# Side-chain changes in a minibinder for an acyl-CoA thioesterase

The target is the Tol-pal system-associated acyl-CoA thioesterase from a Gammaproteobacteria bacterium.

Target sequence: MHKLPLRIYYEDTDAQGIVYHSKYLNFFERARAECLREIGYRQEELLKEDIAFVVKKQEIEYFSPAKLDDEIEIKTILSSSKNVSFTFTQSANLKNDEKQVLCKGQVYCGCISLKRNAPAKIPEELRVKMKSLVQNND

Starting binder sequence: GEEEYARIYDALFDLYARIVDELDEAGISLADADRILEPVQQAIEAILKEAARRLGILHPFPPWYIQ

Computed backbone of the complex, before any changes:
């Protein structure tokens, strides 16, 4: 499980001081990037190999709002990893209160060749490391 | 239009992904799978190119967002 601590700043909030729901998409994206970086994901290097990871679908459910100055934690699990497809399970919680779930999401990802505009296998070294990270969310 | 293209792309993605996974599960090395699957990859590219042309999409790209 990867954990990304964040603080809510004014730019993240609406006029009422609560986080815009769309900001969680950005928080989740940043957390996935950091999760994959720990096992050697570097977009620059993958692009040299004509490989890109893409989000095919994302589902998000909201439970309670975060507000200005809250400290939150984005939790990221690679819940499935195959040769071409992989899935993340993500949540946002108040940092010191795991019972305060802010939102949860499922992110369905795939691997493509940009030059060929077609699906592609995840490069083997990265694929093996990703499969070793797989964690069940039950 | 773009919705039909996206559905066609998704179907071809799923087909390719399933074939790779089935070959791997059968114990066929992924290096050998690359050689076996190259004709399938070329067919996928041709299908997507023709689908884009017939659907009037000038600059086809994957219907999904980069990571």
């Amino acid at each position: 499980m990867h954990k990304l601590p964040l603080r809510i700043y004014y730019e993240d909030t609406d006029a009422q001081g609560i986080v815009y729901h769309s900001k969680y998409l950005n928080f989740f994206e940043r957390a996935r990037a950091e999760c994959l970086r720990e096992i050697g994901y570097r977009q620059e290097e993958l692009l040299k190999e004509d490989i890109a990871f893409v989000v095919k679908k994302q589902e998000i459910e909201y439970f309670s709002p975060a507000k200005l100055d809250d400290e939150i934690e984005i939790k990221t699990i690679l819940s499935s990893s195959k040769n071409v497809s992989f899935t993340f399970t993500q949540s946002a919680n108040l940092k010191n209160d795991e019972k305060q779930v802010l939102c949860k999401g499922q992110v369905y990802c795939g691997c493509i060749s940009l030059k060929r505009n077609a699906p592609a296998k995840i490069p083997e070294e990265l694929r093996v490391k990703m499969k070793s990270l797989v964690q069940n969310n039950d | 239009g773009e919705e039909e293209y996206a559905r066609i792309y998704d179907a071809l993605f799923d087909l390719y992904a399933r074939i790779v996974d089935e070959l791997d599960e059968a114990g066929i090395s992924l290096a050998d799978a690359d050689r076996i699957l190259e004709p399938v990859q070329q067919a996928i590219e041709a299908i997507l190119k023709e689908a884009a042309r017939r659907l009037g999409i000038l600059h086809p790209f994957p219907p999904w967002y980069i990571q």

Every structure and binding outcome described here comes from computation, and none has been measured.

## Trial 1

The starting binder is the first baseline, the design to beat. Its Phe13 lies against the target's Lys56, Val84, Gly110, Ile112 and Pro119, and its Ala17 against Val84. Is changing phenylalanine 13 to valine and alanine 17 to threonine harmful or helpful to the complex?

Harmful, by prediction, so the baseline stays. The variant cannot be placed reliably on the target. Valine is probably too small to cover the ring's broad patch, though threonine may contribute.

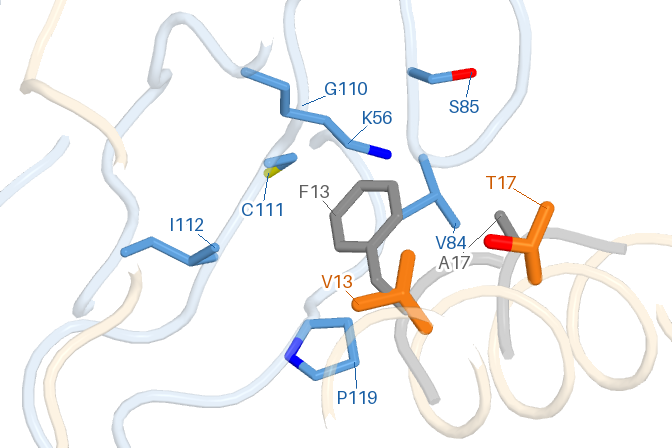
Phenylalanine 13 to valine and alanine 17 to threonine, with old side chains gray, new ones orange, and target residues including Val84, Ile112 and Pro119 blue. These views use one predicted model apiece and draw its polar contacts as dashes; the text counts only contacts that most of the models share.

## Trial 2

The binder's Val20 rests on the target's Asn83, Val84 and Lys121, while its Leu30 grazes target Lys121 and Arg127. How should a variant changing valine 20 to glutamate and leucine 30 to glutamate rank against the baseline?

Below it in predicted binding, with no dependable model of the contacts. Burying a charge beside the target's nonpolar Val84 could be costly, but either change may be responsible.

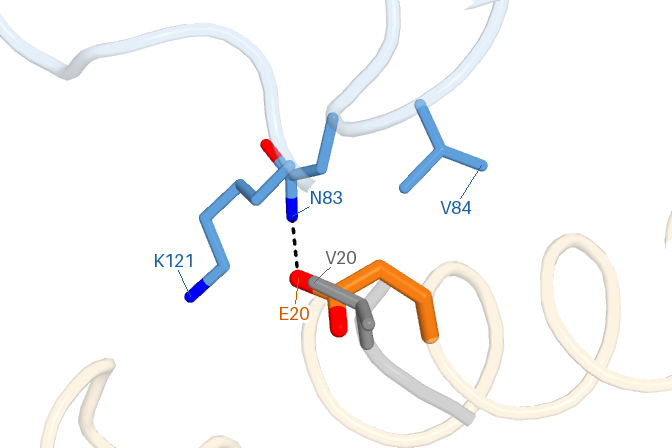
Valine 20 to glutamate, with target Asn83, Val84 and Lys121.

## Trial 3

Asp34, in the binder's second helix, forms a salt bridge with target Lys121, and the binder's loop residue Phe61 brushes target Asn117. With aspartate 34 changed to glutamate and phenylalanine 61 to glutamine, would binding get stronger?

Yes, it is predicted to, and both changes enter the baseline. Glu34 holds no lasting target contact, and Gln61 still only brushes Asn117. The binder gains a backbone hydrogen bond from Gln67 to target Tyr41 but loses Asp24's salt bridge to target Lys131. These contacts do not readily explain the improvement.

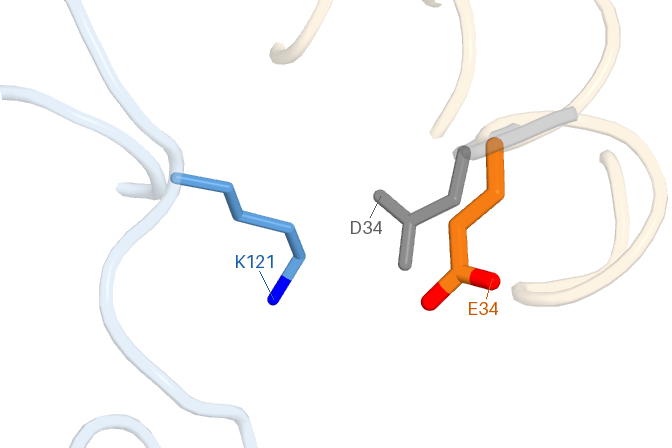
Aspartate 34 to glutamate, with target Lys121.

## Trial 4

The binder's Tyr9 leans on target Asn117 and hydrogen-bonds to it and to the Ala118 backbone; its Val20 meets target Asn83, Val84 and Lys121. Does changing tyrosine 9 to valine and valine 20 to alanine leave less affinity than the baseline has?

Yes, computed affinity falls. Val9 makes no consistent contact, and Ala20 scarcely reaches its neighbours. Nearby packing rearranges, and binder Tyr5 loses its hydrogen bond to Asn117. Losing the tyrosine bonds is a plausible cause, although the changes are not separated.

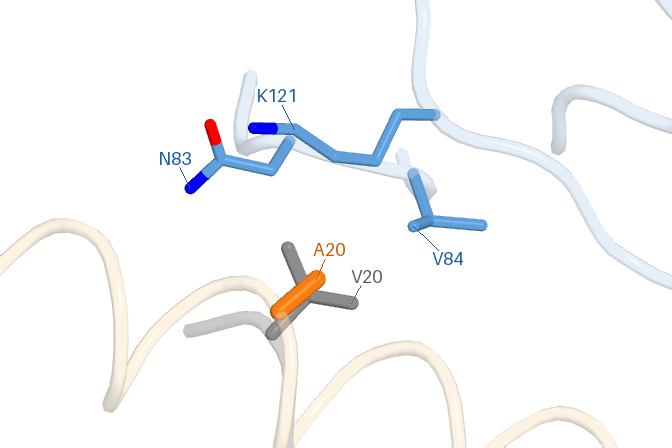
Valine 20 to alanine, with target Asn83, Val84 and Lys121.

## Trial 5

In the binder's first helix, Tyr5 hydrogen-bonds to target Asn117, and Val20 sits against target Asn83, Val84 and Lys121. Should changing tyrosine 5 to arginine and valine 20 to serine count as a downgrade?

Yes, a large predicted downgrade, with a bound arrangement too uncertain to read. Arginine may fail to replace the tyrosine's bond, and polar serine may sit poorly beside Val84.

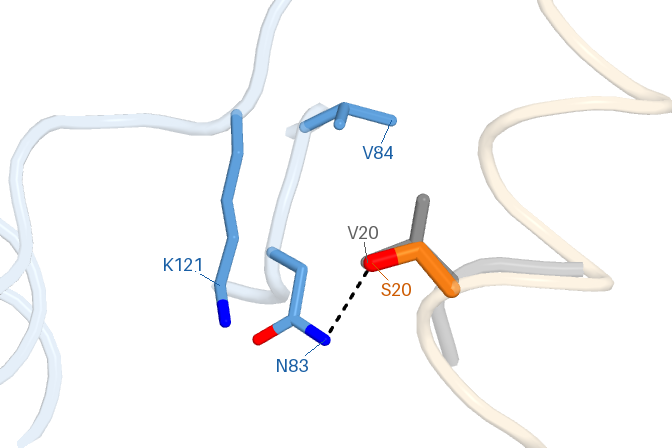
Valine 20 to serine, with target Asn83, Val84 and Lys121.

## Trial 6

Tyr65, in the binder's terminal loop, shares a backbone hydrogen bond with Val55 in a target strand. Does changing tyrosine 65 to proline bring about stronger binding?

Yes, modelled binding strengthens, and Pro65 joins the baseline. The backbone bond survives, and binder Gln41 gains a hydrogen bond to target Arg116. Because this position binds through its main chain, the aromatic ring appears dispensable, and a compact residue may suit the loop better.

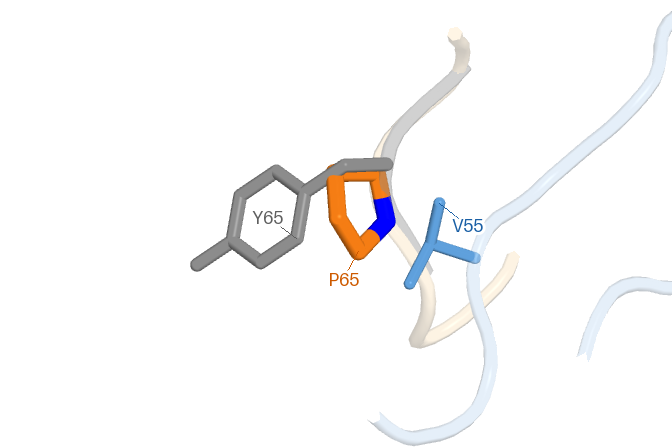
Tyrosine 65 to proline, with target Val55.

## Trial 7

The binder's Phe13 covers target Lys56, Val84, Gly110, Ile112 and Pro119. Its Gln67 hydrogen-bonds to target Arg32 and the Phe53 backbone, and touches Phe53 and Val55. Does changing phenylalanine 13 to glutamate and glutamine 67 to glutamate help or harm the complex?

It harms the predicted complex greatly. Glu13 forms a salt bridge with Lys56 but keeps only Pro119 as a packing partner. Glu67 retains the backbone bond and pairs with Arg32, yet lies near the like charge of target Glu29. Lost nonpolar packing and repulsion probably outweigh the new salt bridges.

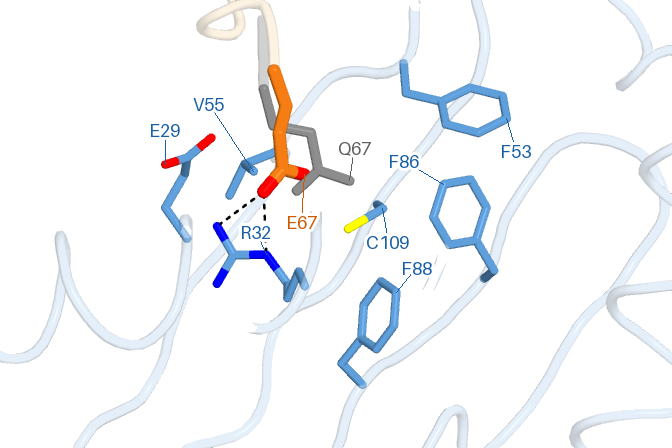
Glutamine 67 to glutamate, with target residues including Glu29, Arg32, Phe53 and Val55.

## Trial 8

Glu45, in the binder's second helix, lies along target Arg116 and forms a salt bridge with it. Where does changing glutamate 45 to tryptophan place the design relative to the baseline?

Far below it in predicted binding. Trp45 still rests against Arg116 but cannot pair with its charge. Since nothing else is changed, the result suggests that the salt bridge matters and that bulk is no substitute.

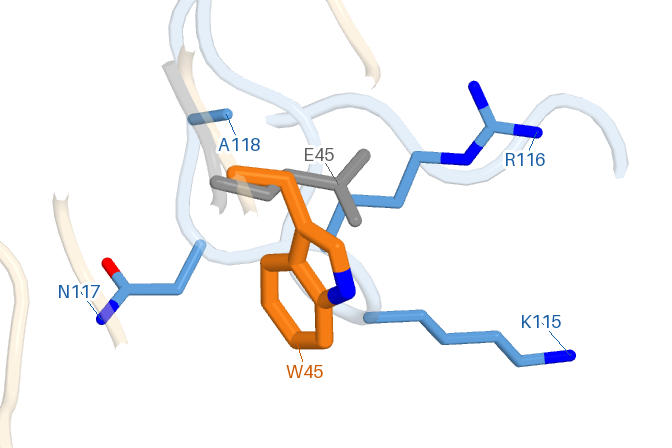
Glutamate 45 to tryptophan, with target Lys115, Arg116, Asn117 and Ala118.

## Trial 9

Binder Glu45 packs and pairs with target Arg116, and binder Pro65 bonds to the backbone of target Val55. Would changing glutamate 45 to aspartate and proline 65 to tyrosine strengthen binding?

No, binding is expected to weaken. Tyr65 keeps the backbone bond, and Asp45 keeps the salt bridge without the packing. Binder Glu38 and Gln41 lose their polar links to Arg116. The shorter acid may hold that arginine less well, but restoring tyrosine also undoes the favorable change of trial 6.

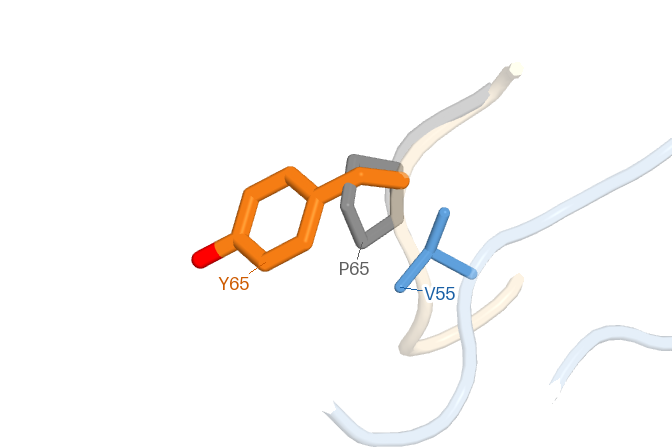
Proline 65 to tyrosine, with target Val55.

## Trial 10

The binder's Leu30 now touches target Glu124, and its Trp64 spans target Val54, Val55 and Lys56. Does a variant changing leucine 30 to proline and tryptophan 64 to tyrosine retain less affinity?

Yes, it is predicted to retain less. Pro30 only skims target Lys121, and Tyr64 reaches Val54 and Lys56 but misses Val55. The smaller ring covers less of the strand, and proline may disturb the second helix; either could explain the decline.

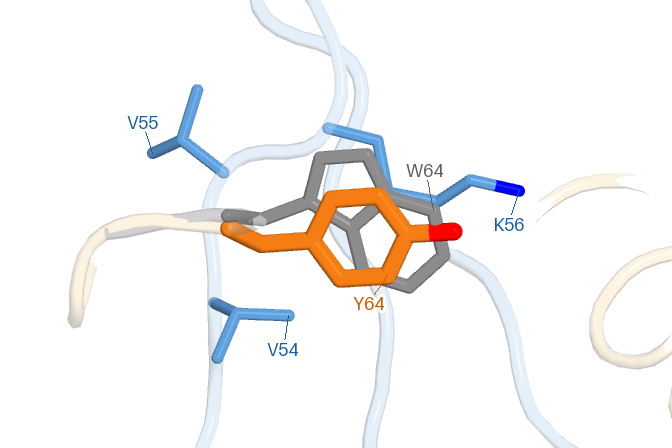
Tryptophan 64 to tyrosine, with target Val54, Val55 and Lys56.

## Trial 11

Tyr16, in the binder's first helix, nestles against target Val84, Pro119 and Ala120. Is changing tyrosine 16 to histidine a step down from the baseline?

Yes, a steep one in computed binding. His16 keeps Pro119 and Ala120 but loses Val84, and binder Gln41 no longer hydrogen-bonds to target Arg116. This nonpolar patch likely prefers tyrosine's larger ring to the more polar imidazole.

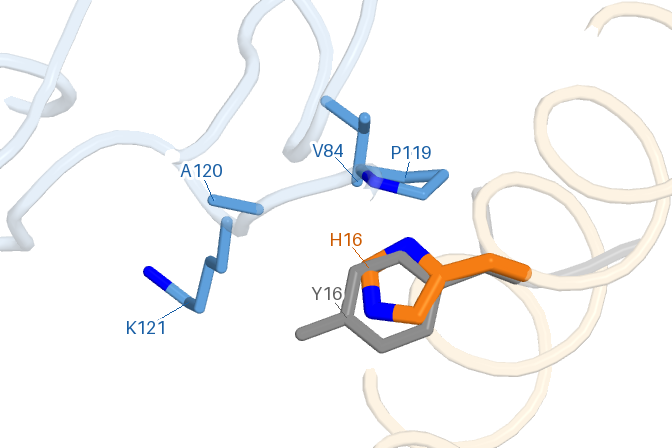
Tyrosine 16 to histidine, with target Val84, Pro119, Ala120 and Lys121.

## Trial 12

The binder's Asp24 touches and hydrogen-bonds to Asn83 in a target loop. Does changing aspartate 24 to glutamate produce stronger binding than the baseline's?

No, predicted binding weakens. Glu24 keeps the hydrogen bond and adds a salt bridge to target Arg127, but gives up the packing against Asn83. Binder Gln41 also loses its bond to target Arg116. The shorter acid's close fit may be worth more than an extra charge pair.

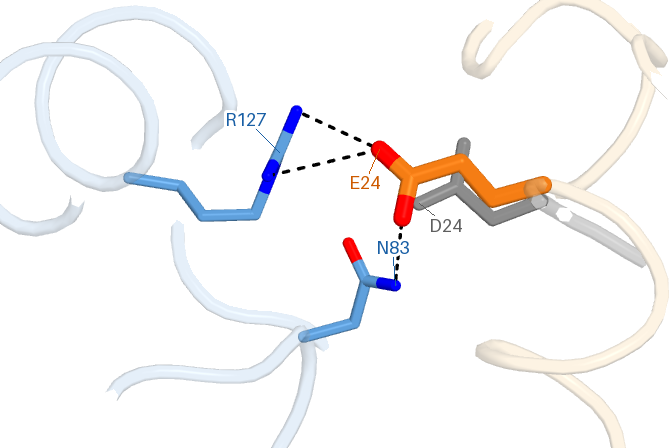
Aspartate 24 to glutamate, with target Asn83 and Arg127.

## Trial 13

The binder's Tyr5 hydrogen-bonds to target Asn117, while its Gln42 hardly meets target Arg116. Is changing tyrosine 5 to leucine and glutamine 42 to aspartate helpful or harmful?

Very harmful, in the prediction. Asp42 gains a salt bridge to Arg116, but Leu5 finds no stable partner, and binder Tyr9 also lets go of Asn117. The tyrosines may support each other on this target loop, though a cost from Asp42 cannot be excluded.

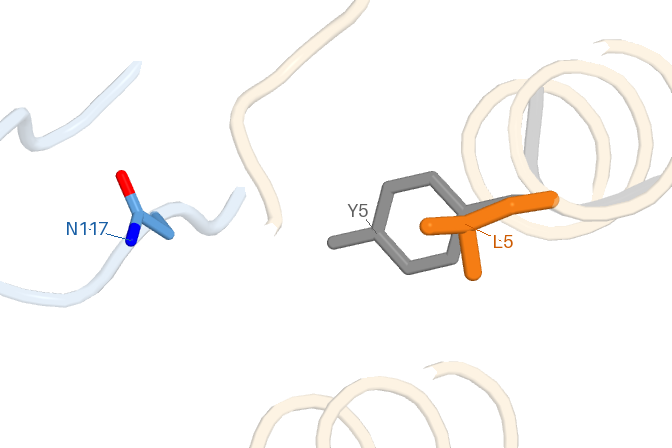
Tyrosine 5 to leucine, with target Asn117.

## Trial 14

Binder Asp24 fits against target Asn83, and binder Glu45 pairs with target Arg116. How does a variant changing aspartate 24 to glutamate and glutamate 45 to valine rank?

Below the baseline in modelled binding. Glu24 again bonds to target Asn83 and Arg127, while Val45 makes only glancing contact with target Arg116 and Ala118. Glu24 is unfavorable alone, so the cost of losing the Arg116 salt bridge cannot be read separately here.

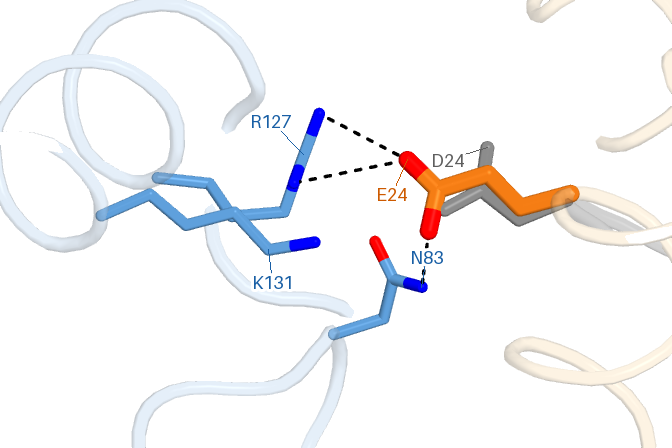
Aspartate 24 to glutamate, with target Asn83, Arg127 and Lys131.

## Trial 15

The baseline's Glu45 forms its salt bridge with target Arg116, and its Pro65 bonds to the backbone of target Val55. If glutamate 45 were changed to tyrosine and proline 65 to phenylalanine, would binding get stronger?

No, it is computed to weaken sharply. Tyr45 lies against Arg116 without a salt bridge, and Phe65 preserves the backbone bond. Both may hurt, since an aromatic residue at either position fares worse in the single changes of trials 6 and 8.

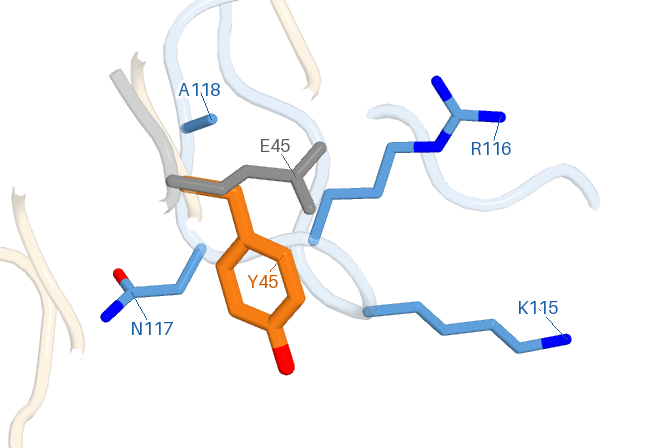
Glutamate 45 to tyrosine, with target Lys115, Arg116, Asn117 and Ala118.

## Trial 16

Binder Val20 contacts target Asn83, Val84 and Lys121, and binder Pro65 holds target Val55 backbone to backbone. Does changing valine 20 to alanine and proline 65 to aspartate leave less affinity?

No, predicted affinity rises, and both changes pass into the baseline. Ala20 only lightly meets Asn83 and Val84, and Asp65 keeps the backbone bond, so the contacts leave the gain unexplained. Neither change can take the credit alone, but alanine's acceptance here points to Val9 as the likelier problem in trial 4.

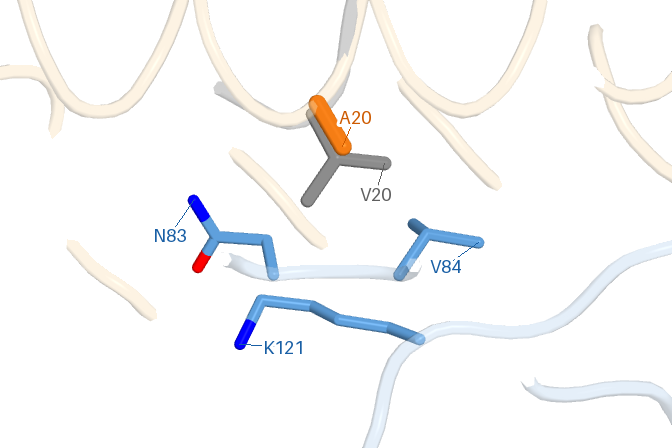
Valine 20 to alanine, with target Asn83, Val84 and Lys121.

## Trial 17

The binder's Ala20 just reaches target Asn83 and Val84, and its Asp24 hydrogen-bonds to Asn83. Does changing alanine 20 to tyrosine and aspartate 24 to tyrosine bring about stronger binding?

No, predicted binding is much weaker. Tyr20 presses against target Asn83, Val84 and Lys121, while Tyr24 touches Asn83 without the hydrogen bond. Large rings a helical turn apart may crowd this target loop, and the lost bond may add to the cost.

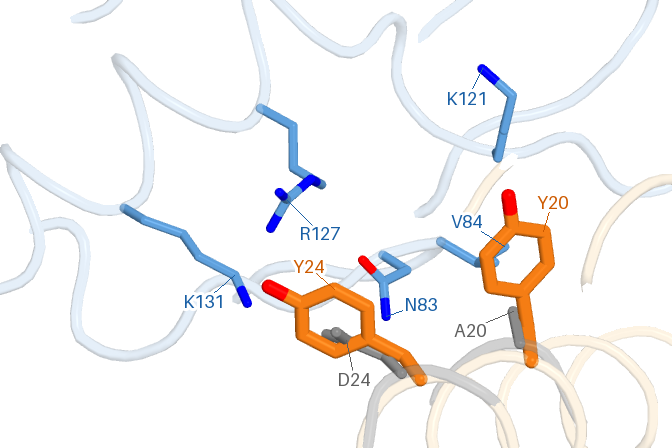
Alanine 20 to tyrosine and aspartate 24 to tyrosine, with target residues including Asn83, Val84 and Lys121.

## Trial 18

The binder's Tyr9 bonds to target Asn117 and the Ala118 backbone, and its Leu30 rests on target Glu124. Is changing tyrosine 9 to isoleucine and leucine 30 to tyrosine harmful or helpful?

Strongly harmful to predicted binding. Tyr30 lies along target Lys121 through Glu124 and hydrogen-bonds to the Ile122 and Glu124 backbones. However, Ile9 has no persistent contact, and binder Tyr5 loses Asn117. As in trial 4, releasing this target loop is the likely cost, and the new contacts do not appear to repay it.

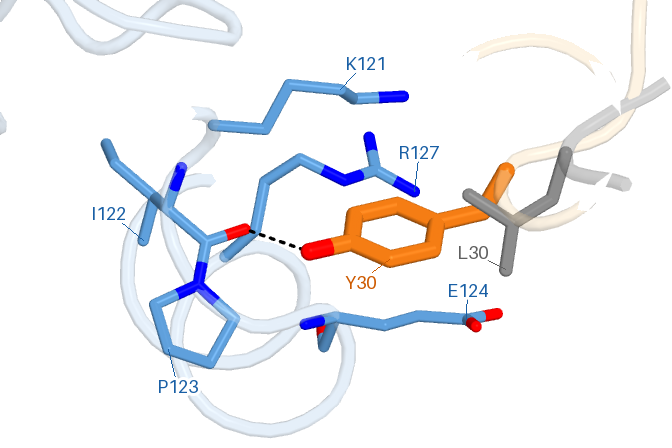
Leucine 30 to tyrosine, with target Lys121, Ile122, Pro123, Glu124 and Arg127.

## What the target wants from a binder

The best design comes from trial 16, with a confidently modelled interface and far better predicted binding than the start. Its net changes are valine 20 to alanine, aspartate 34 to glutamate, phenylalanine 61 to glutamine and tyrosine 65 to aspartate.

Final binder sequence: GEEEYARIYDALFDLYARIADELDEAGISLADAERILEPVQQAIEAILKEAARRLGILHPQPPWDIQ

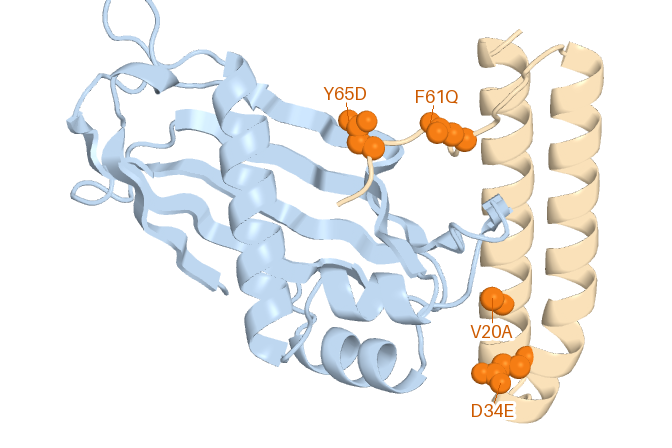
The whole final complex, with the target pale blue, the binder pale orange, and side chains that differ from the start as orange spheres.

The predictions favor an aromatic face on the binder's first helix: Tyr5 and Tyr9 to hydrogen-bond with the target's Asn117 loop, and Phe13 and Tyr16 to cover the nonpolar surface around target Val84 and Pro119. Binder aspartates flank them, with Asp10 and Asp14 at target Lys56, and Asp21 and Asp24 at target Asn83. Of these acids only Asp24 is varied, and it outranks glutamate.

On the second helix, they favor glutamate at 45, holding target Arg116 alongside binder Glu38 and Gln41. In the binder's tail, they favor a broad ring at 64, a compact residue at 65, and backbone bonds from 65 and 67 to target Val55 and Phe53.

They discourage shrinking the contacting aromatics, removing the charge at 45, and placing large rings at both 20 and 24. The evidence is firmest at binder positions 16, 24, 45 and 65, where single changes are tested. Throughout, a new salt bridge or extra packing is no assurance of better predicted binding when an established contact is given up.